# Side-chain swaps in a nanobody against a PqqD family protein

The target was a PqqD family protein from Bacillota: MMDSGNIRKNPKLITRITDGEAVIMHPDLGKVLSLNEVGSFIWEMADGSRNREQLLDAVCSEFDVDREQAAGDLDEFLDTLREKDLLED

The starting nanobody, numbered sequentially along its chain, was: QVQLVESGGGLVQAEGSLRLSCLVSGDVRSLGDMGWYRQAPGKQREFVARIDGGGTETYADSVRGRFTISKDNSKKTLYLQMGSLQPEDTAVYYCRLDTGILYWGQGTQVTVSS

Computed backbone of the complex, before any changes:
Amino acid sequence: MMDSGNIRKNPKLITRITDGEAVIMHPDLGKVLSLNEVGSFIWEMADGSRNREQLLDAVCSEFDVDREQAAGDLDEFLDTLREKDLLED
Amino acid sequence: QVQLVESGGGLVQAEGSLRLSCLVSGDVRSLGDMGWYRQAPGKQREFVARIDGGGTETYADSVRGRFTISKDNSKKTLYLQMGSLQPEDTAVYYCRLDTGILYWGQGTQVTVSS
Repeated sequence: MMDSGNIRKNPKLITRITDGEAVIMHPDLGKVLSLNEVGSFIWEMADGSRNREQLLDAVCSEFDVDREQAAGDLDEFLDTLREKDLLED
Repeated sequence: QVQLVESGGGLVQAEGSLRLSCLVSGDVRSLGDMGWYRQAPGKQREFVARIDGGGTETYADSVRGRFTISKDNSKKTLYLQMGSLQPEDTAVYYCRLDTGILYWGQGTQVTVSS
């Protein structure tokens, strides 16, 4: 049973990371999409132990970014992952 | 579905100029970080120029002063004005959109003859 608000990548997917950039693979469908360095960081941190605010904290701690802009970017990124069924519901 | 389509490549004489375009189609909320990369035969893809959401331009040392990146948000189009072209600029040029997810175009060939 998933924690309320915690964000977890779909466990059926495979991630390969090369030089800080993740490629998300579906075992039956192949390559799904590629992520930049920040997106890859968020993807790795989305292991079910963190909610949206904790992910934002992690991004702001790891990267030198404006928090308000990072919050909006994170929300758009997560919305895209949900639309593509890349997160566990 | 987001797609990037480059155009404007071709054959040009050394010291010549070309203007590349990259049209972004599909439902994107912002053009965010966009850039140009290039790949010569047998080499790895390399960075050329980037323009971020705030308009800050970054260039590879090899093209600084010769190339100018720009974008037109209303036309959803990224541009690369290439001047003082040299044979070593010969490559397939790729457009990239970075929204946290990386989108690439199919590329446009630029060939500079000596």

All structures, and all judgements of whether binding rose, fell or held, were computed rather than measured.

## Asp98Leu

In the binder's CDR3, Asp98 hydrogen-bonded to the target's loop residue Asn36. Exchanging it for leucine greatly reduced predicted binding, and the complex could not be modelled reliably. Leucine's side chain cannot hydrogen-bond, which probably left the Asn36 amide without a partner.

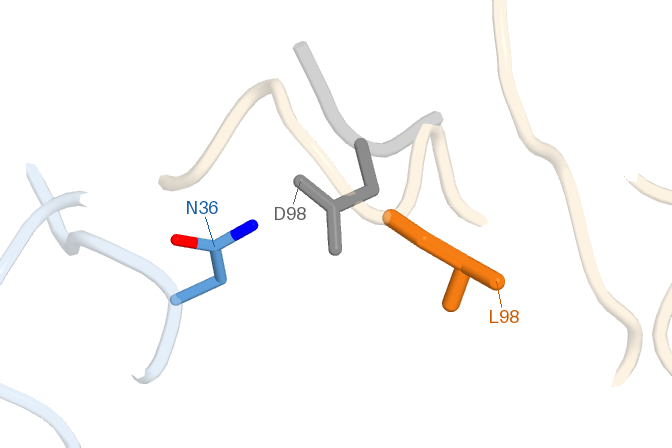
Asp98Leu laid onto the earlier pose beside Asn36, with the old side chain gray, the new one orange and target residues blue. Here and below, any dashes link polar atoms that lie close in one sampled model; only those that persist from model to model count as bonds in the text.

## Arg29His/Ile101Thr

Arg29 in CDR1 grazed the target's Glu76, while Ile101 in CDR3 rested against its Leu33, Phe77 and Thr80. The variant was far inferior by the score and had no dependable placement. Threonine may have been too small and polar for that largely hydrophobic patch, although either swap could have contributed.

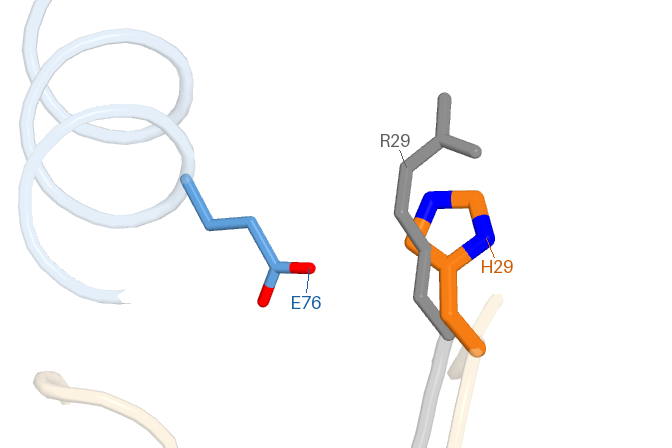
Arg29His laid onto the earlier pose, near target Glu76.

## Tyr103Asp

Tyr103 in CDR3 only brushed the target's Lys84. Aspartate here was predicted to be damaging, and the binding arrangement became uncertain. So faint a contact did not explain the loss; the ring may have helped support the binder's own loop.

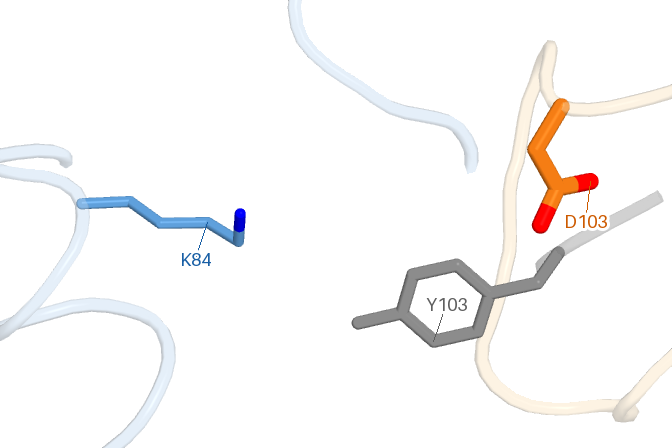
Tyr103Asp laid onto the earlier pose, near target Lys84.

## Gly100Tyr

Gly100 in CDR3 formed a main-chain hydrogen bond with the backbone of target Asn36. With tyrosine, predicted binding improved, and this variant became the template, the best design so far and the basis for further swaps. The bond persisted, and the ring lay against Val38, Gly39, Ile42, Asp73 and Phe77 on the target's helices. It apparently filled a mostly nonpolar hollow that glycine had left empty.

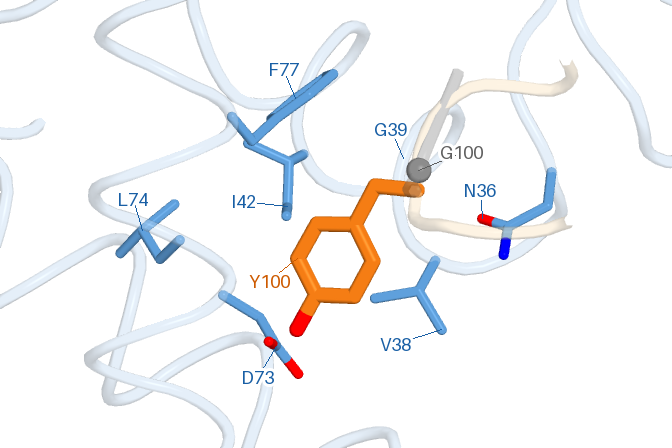
Gly100Tyr among target Asn36, Val38, Gly39, Ile42, Asp73, Leu74 and Phe77.

## Arg29Ile/Tyr103Phe

In the new template, Arg29 lay along the target's Gly72 and Glu76, with a backbone hydrogen bond to Glu76 and a salt bridge to Asp73. Tyr103 skimmed target Thr80. The pair of swaps reduced predicted binding. Ile29 kept the Glu76 contacts but not the salt bridge, and Phe103 had no lasting contact. Removing a positive charge beside an acidic helix was a plausible cause, though not an isolated one.

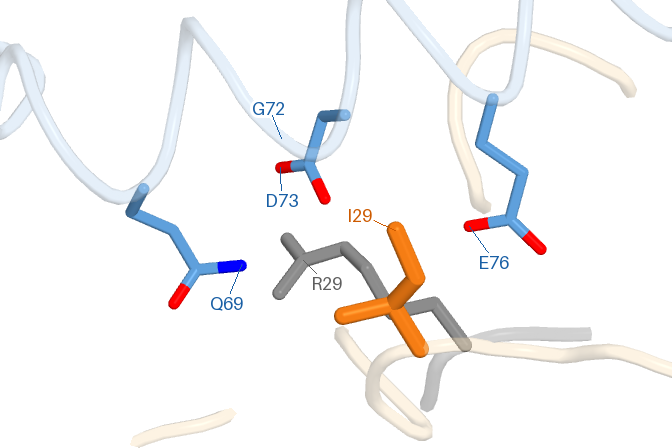
Arg29Ile with target Gln69, Gly72, Asp73 and Glu76.

## Arg29Ser/Thr99Tyr/Leu102Thr

Besides salt-bridging Arg29, this variant altered CDR3's Thr99, which had a backbone hydrogen bond to target Asn36, and Leu102, which paired its backbone with target Ser34 and leaned on Ser34, Leu35 and Asn36. It proved markedly inferior by the score. No trustworthy complex emerged, and the loss could not be apportioned among the disturbed positions.

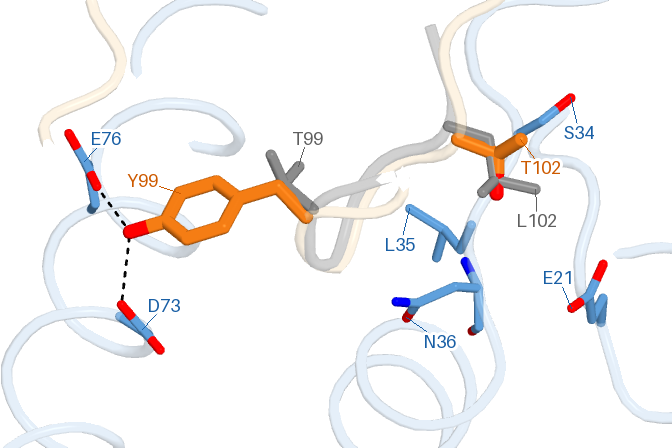
Leu102Thr and Thr99Tyr with target Glu21, Ser34, Leu35, Asn36, Asp73 and Glu76.

## Tyr100Pro/Leu102Glu

Tyr100 occupied the target's helical hollow, and Leu102 lay along its Ser34 strand. These swaps were predicted to be highly damaging. Both backbone bonds survived, but proline no longer reached Val38, Gly39 or Ile42. Glu102 came close to the target's like-charged Glu21, whose salt bridge with binder Arg96 disappeared. Poorer filling and charge repulsion may both have mattered.

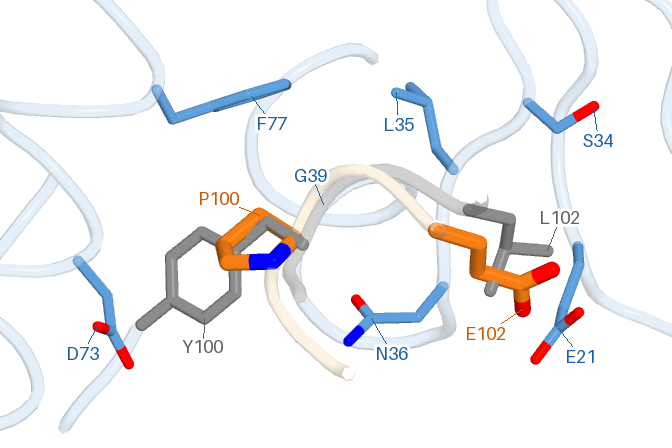
Tyr100Pro and Leu102Glu with target Glu21, Ser34, Leu35, Asn36, Gly39, Asp73 and Phe77.

## Val28Leu/Ile101Asp

Val28 in CDR1 was marginally in contact with target Glu76, and Ile101 covered the patch around Leu33 and Phe77. Predicted binding was sharply reduced, leaving the nanobody's position unresolved. Burying a carboxylate against nonpolar side chains is costly, making Asp101 the likelier cause.

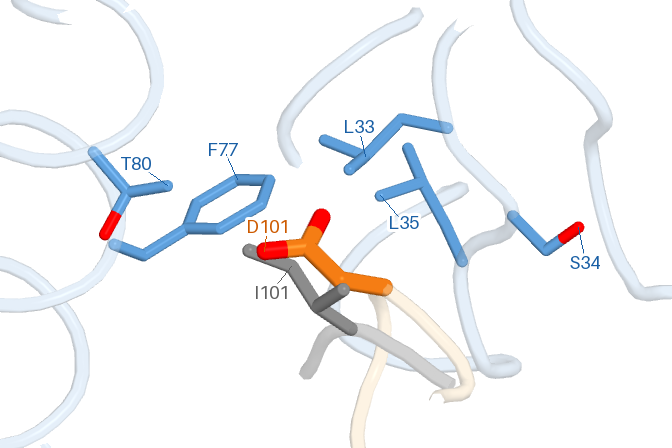
Ile101Asp laid onto the earlier pose, with target Leu33, Ser34, Leu35, Phe77 and Thr80.

## Gly53Arg/Asp98Asn

Gly53 in CDR2 had no persistent target contact, whereas Asp98 hydrogen-bonded to target Asn36. The variant was superior by the score and replaced the template. Arg53 reached the target's Gln69 and formed a salt bridge with Asp73, while Asn98 retained the hydrogen bond. Binder Arg96 lost its bridge to Glu21. Both swaps made the binder more positive, which may have suited this acidic surface.

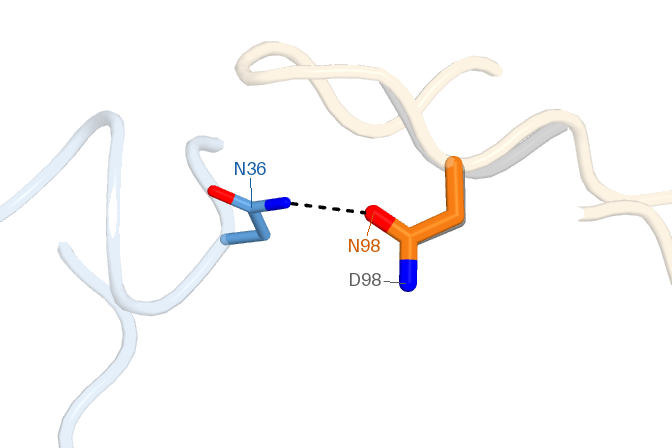
Asp98Asn beside target Asn36.

## Ser30Gly

Ser30 in CDR1 did not consistently meet the target. Glycine left predicted binding essentially unchanged, and the template was kept. It made no regular contact either, suggesting that the serine hydroxyl had contributed little.

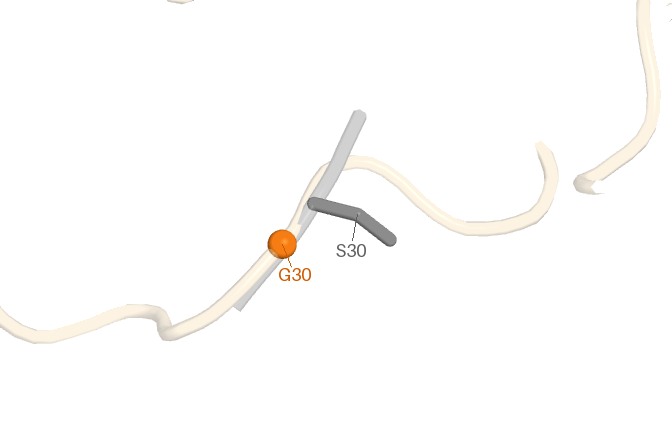
Ser30Gly, with no target residue near enough to draw.

## Leu102Asn

Leu102 contacted the target from Ser34 to Asn36 and shared a backbone bond with Ser34. Asparagine was inferior by the score. It preserved that bond and added hydrogen bonds to target Glu21, Ser34 and the Leu35 backbone, but stopped packing against Leu35. The new bonds perhaps failed to repay the cost of stripping water from an amide.

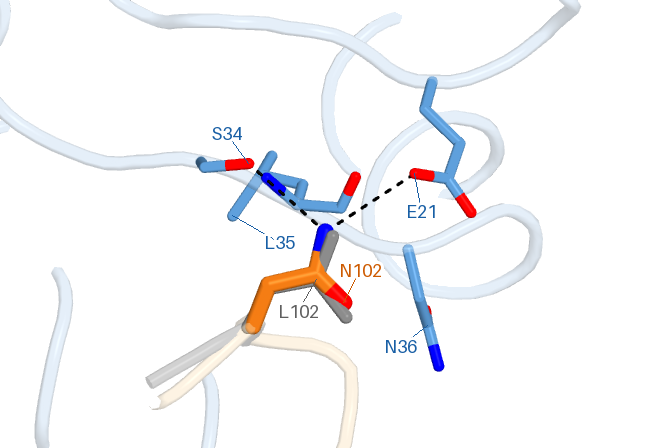
Leu102Asn with target Glu21, Ser34, Leu35 and Asn36.

## Tyr100Phe/Tyr103Phe

Tyr100 sat between the target's helices, and Tyr103 lightly met its Thr80. Removing both hydroxyls was predicted to be damaging. Phe100 kept the earlier contacts and also touched target Leu74, while Phe103 lost its tenuous contact. These changes did not readily explain the result. Tyr103Phe had now appeared in two inferior variants, but never alone.

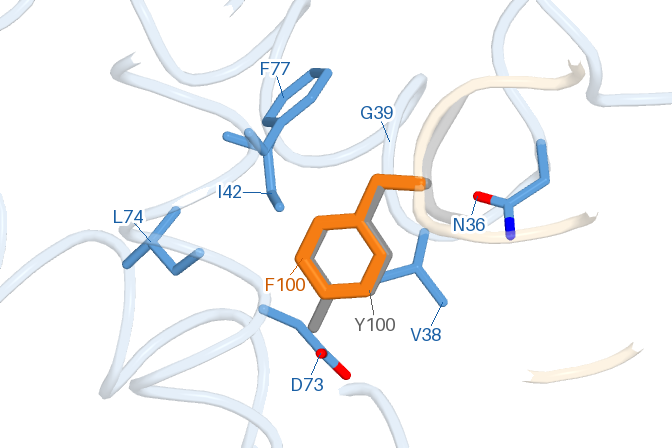
Tyr100Phe among target Asn36, Val38, Gly39, Ile42, Asp73, Leu74 and Phe77.

## Ser30Asp/Asn98Ser

Ser30 stood clear of the target, and Asn98 hydrogen-bonded to its Asn36. Together the swaps were predicted to be advantageous, and both entered the template. Ser98 maintained the bond, showing that a small hydroxyl side chain could also serve, and Asp30 just reached target Gln69. The contacts offered little explanation for the gain.

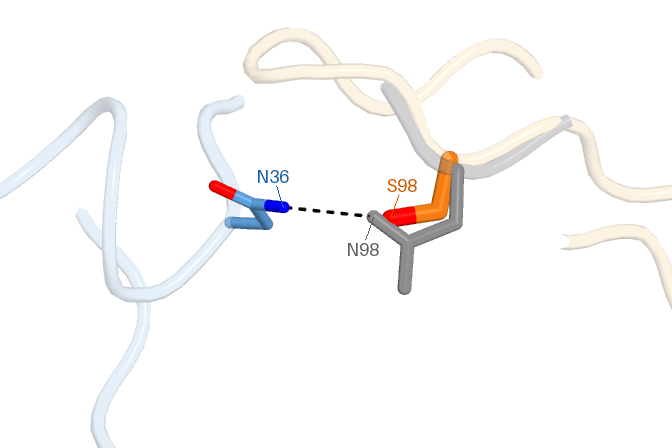
Asn98Ser beside target Asn36.

## Arg29His/Thr99His/Tyr103Leu

Arg29 bridged to target Asp73, Thr99 had its backbone bond to Asn36, and Tyr103 bordered Thr80. By the score, this variant fell far below the template. The nanobody adopted a different pose, with His29 grazing target Lys31, His99 against Leu33 and Leu103 out of steady contact. Losing the Asp73 and Asn36 interactions may have destabilized the original arrangement.

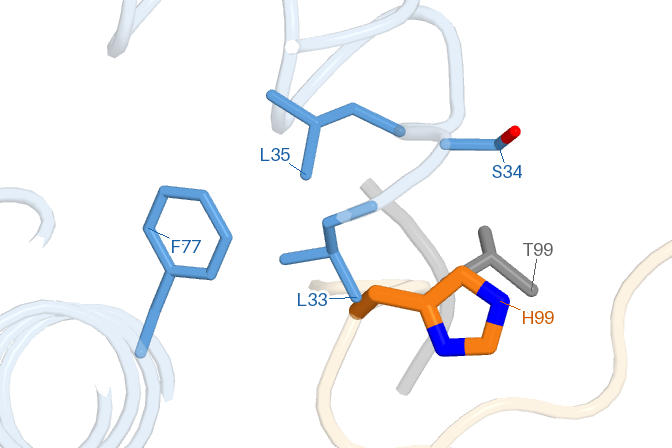
Thr99His with the old binder laid onto the new pose, near target Leu33, Ser34, Leu35 and Phe77.

## Ile101Thr

Ile101 spanned the target's strand residue Leu33 and its helical Phe77 and Thr80. Threonine, now tested alone, reduced predicted binding. It touched only Leu33, and a hydrogen bond from binder Gln1 to target Lys84 also vanished. Since both residues are β-branched, the position seemed to need isoleucine's greater length and nonpolar surface.

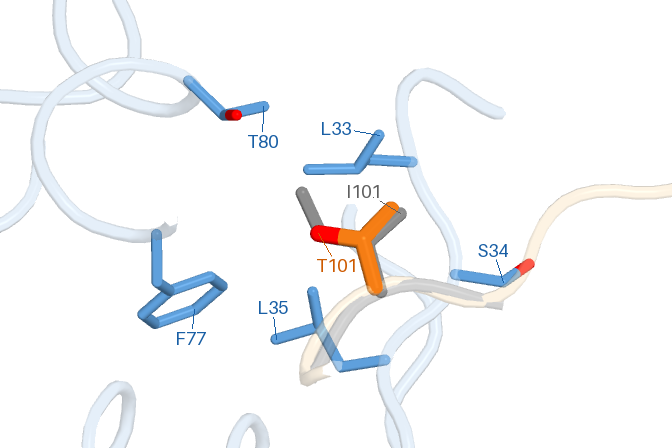
Ile101Thr with target Leu33, Ser34, Leu35, Phe77 and Thr80.

## Gly32Ala/Ser98Asn/Leu102Val

Gly32 in CDR1 lacked a stable target contact, Ser98 bonded to target Asn36, and Leu102 followed the strand at Ser34. Predicted binding improved, making this the template. Ala32 stayed off the target, Asn98 kept the hydrogen bond, and Val102 retained the backbone pairing without packing against Leu35. Binder Gln1 lost its bond to Lys84. Valine's preference for extended backbones, or alanine's stiffening of CDR1, may have helped, but no swap could be credited individually.

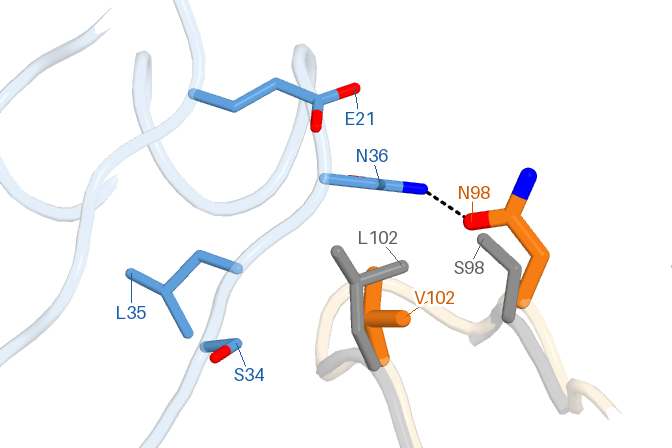
Leu102Val and Ser98Asn with target Glu21, Ser34, Leu35 and Asn36.

## Arg96Thr/Tyr103Val

In CDR3, Arg96 and Tyr103 made only glancing contacts, with target Glu21 and Thr80 respectively. Replacing them was predicted to be severely damaging. Neither new residue engaged the target, and binder Thr99 lost its backbone bond to Asn36. That indirect effect suggested that one or both original residues helped hold the loop in shape.

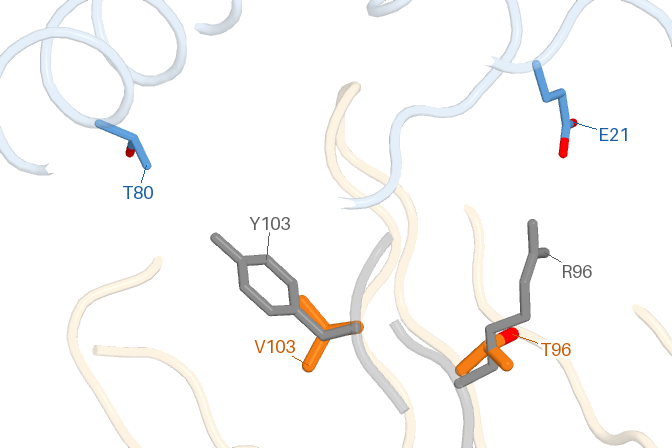
Arg96Thr and Tyr103Val with target Glu21 and Thr80.

## The resulting design and the target's preferences

The best design overall was the Gly32Ala/Ser98Asn/Leu102Val variant, which differed from the start by Ser30Asp/Gly32Ala/Gly53Arg/Asp98Asn/Gly100Tyr/Leu102Val. It was far superior to the start by the score, and its interface was modelled with confidence.

Its sequence was: QVQLVESGGGLVQAEGSLRLSCLVSGDVRDLADMGWYRQAPGKQREFVARIDRGGTETYADSVRGRFTISKDNSKKTLYLQMGSLQPEDTAVYYCRLNTYIVYWGQGTQVTVSS

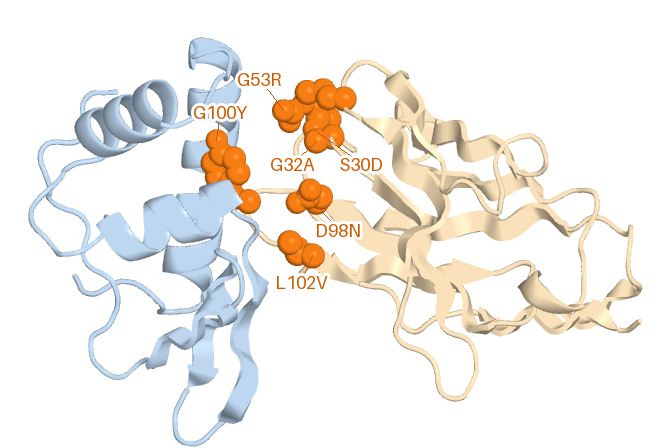
The final complex, with the target pale blue, the binder pale orange and side chains differing from the start as orange spheres.

The predictions favored an interface carried by binder residues 98 to 102, with backbone hydrogen bonds from 99 and 100 to target Asn36 and from 102 to Ser34. Position 98 suited a small hydrogen-bonding side chain such as asparagine or serine. Tyrosine at 100, the only swap advantageous on its own, filled the hollow around target Ile42 and Phe77. Position 101 called for a hydrophobic residue such as isoleucine, and 102 for valine or leucine. Arginines at 29 and 53 complemented the target's Asp73.

The predictions argued against leucine at 98, proline at 100, and polar or acidic residues at 101 and 102, though some were tested only in combination. They also favored keeping Arg29, Arg96, Thr99 and Tyr103: every variant that replaced one of them was inferior, even where the residue hardly met the target.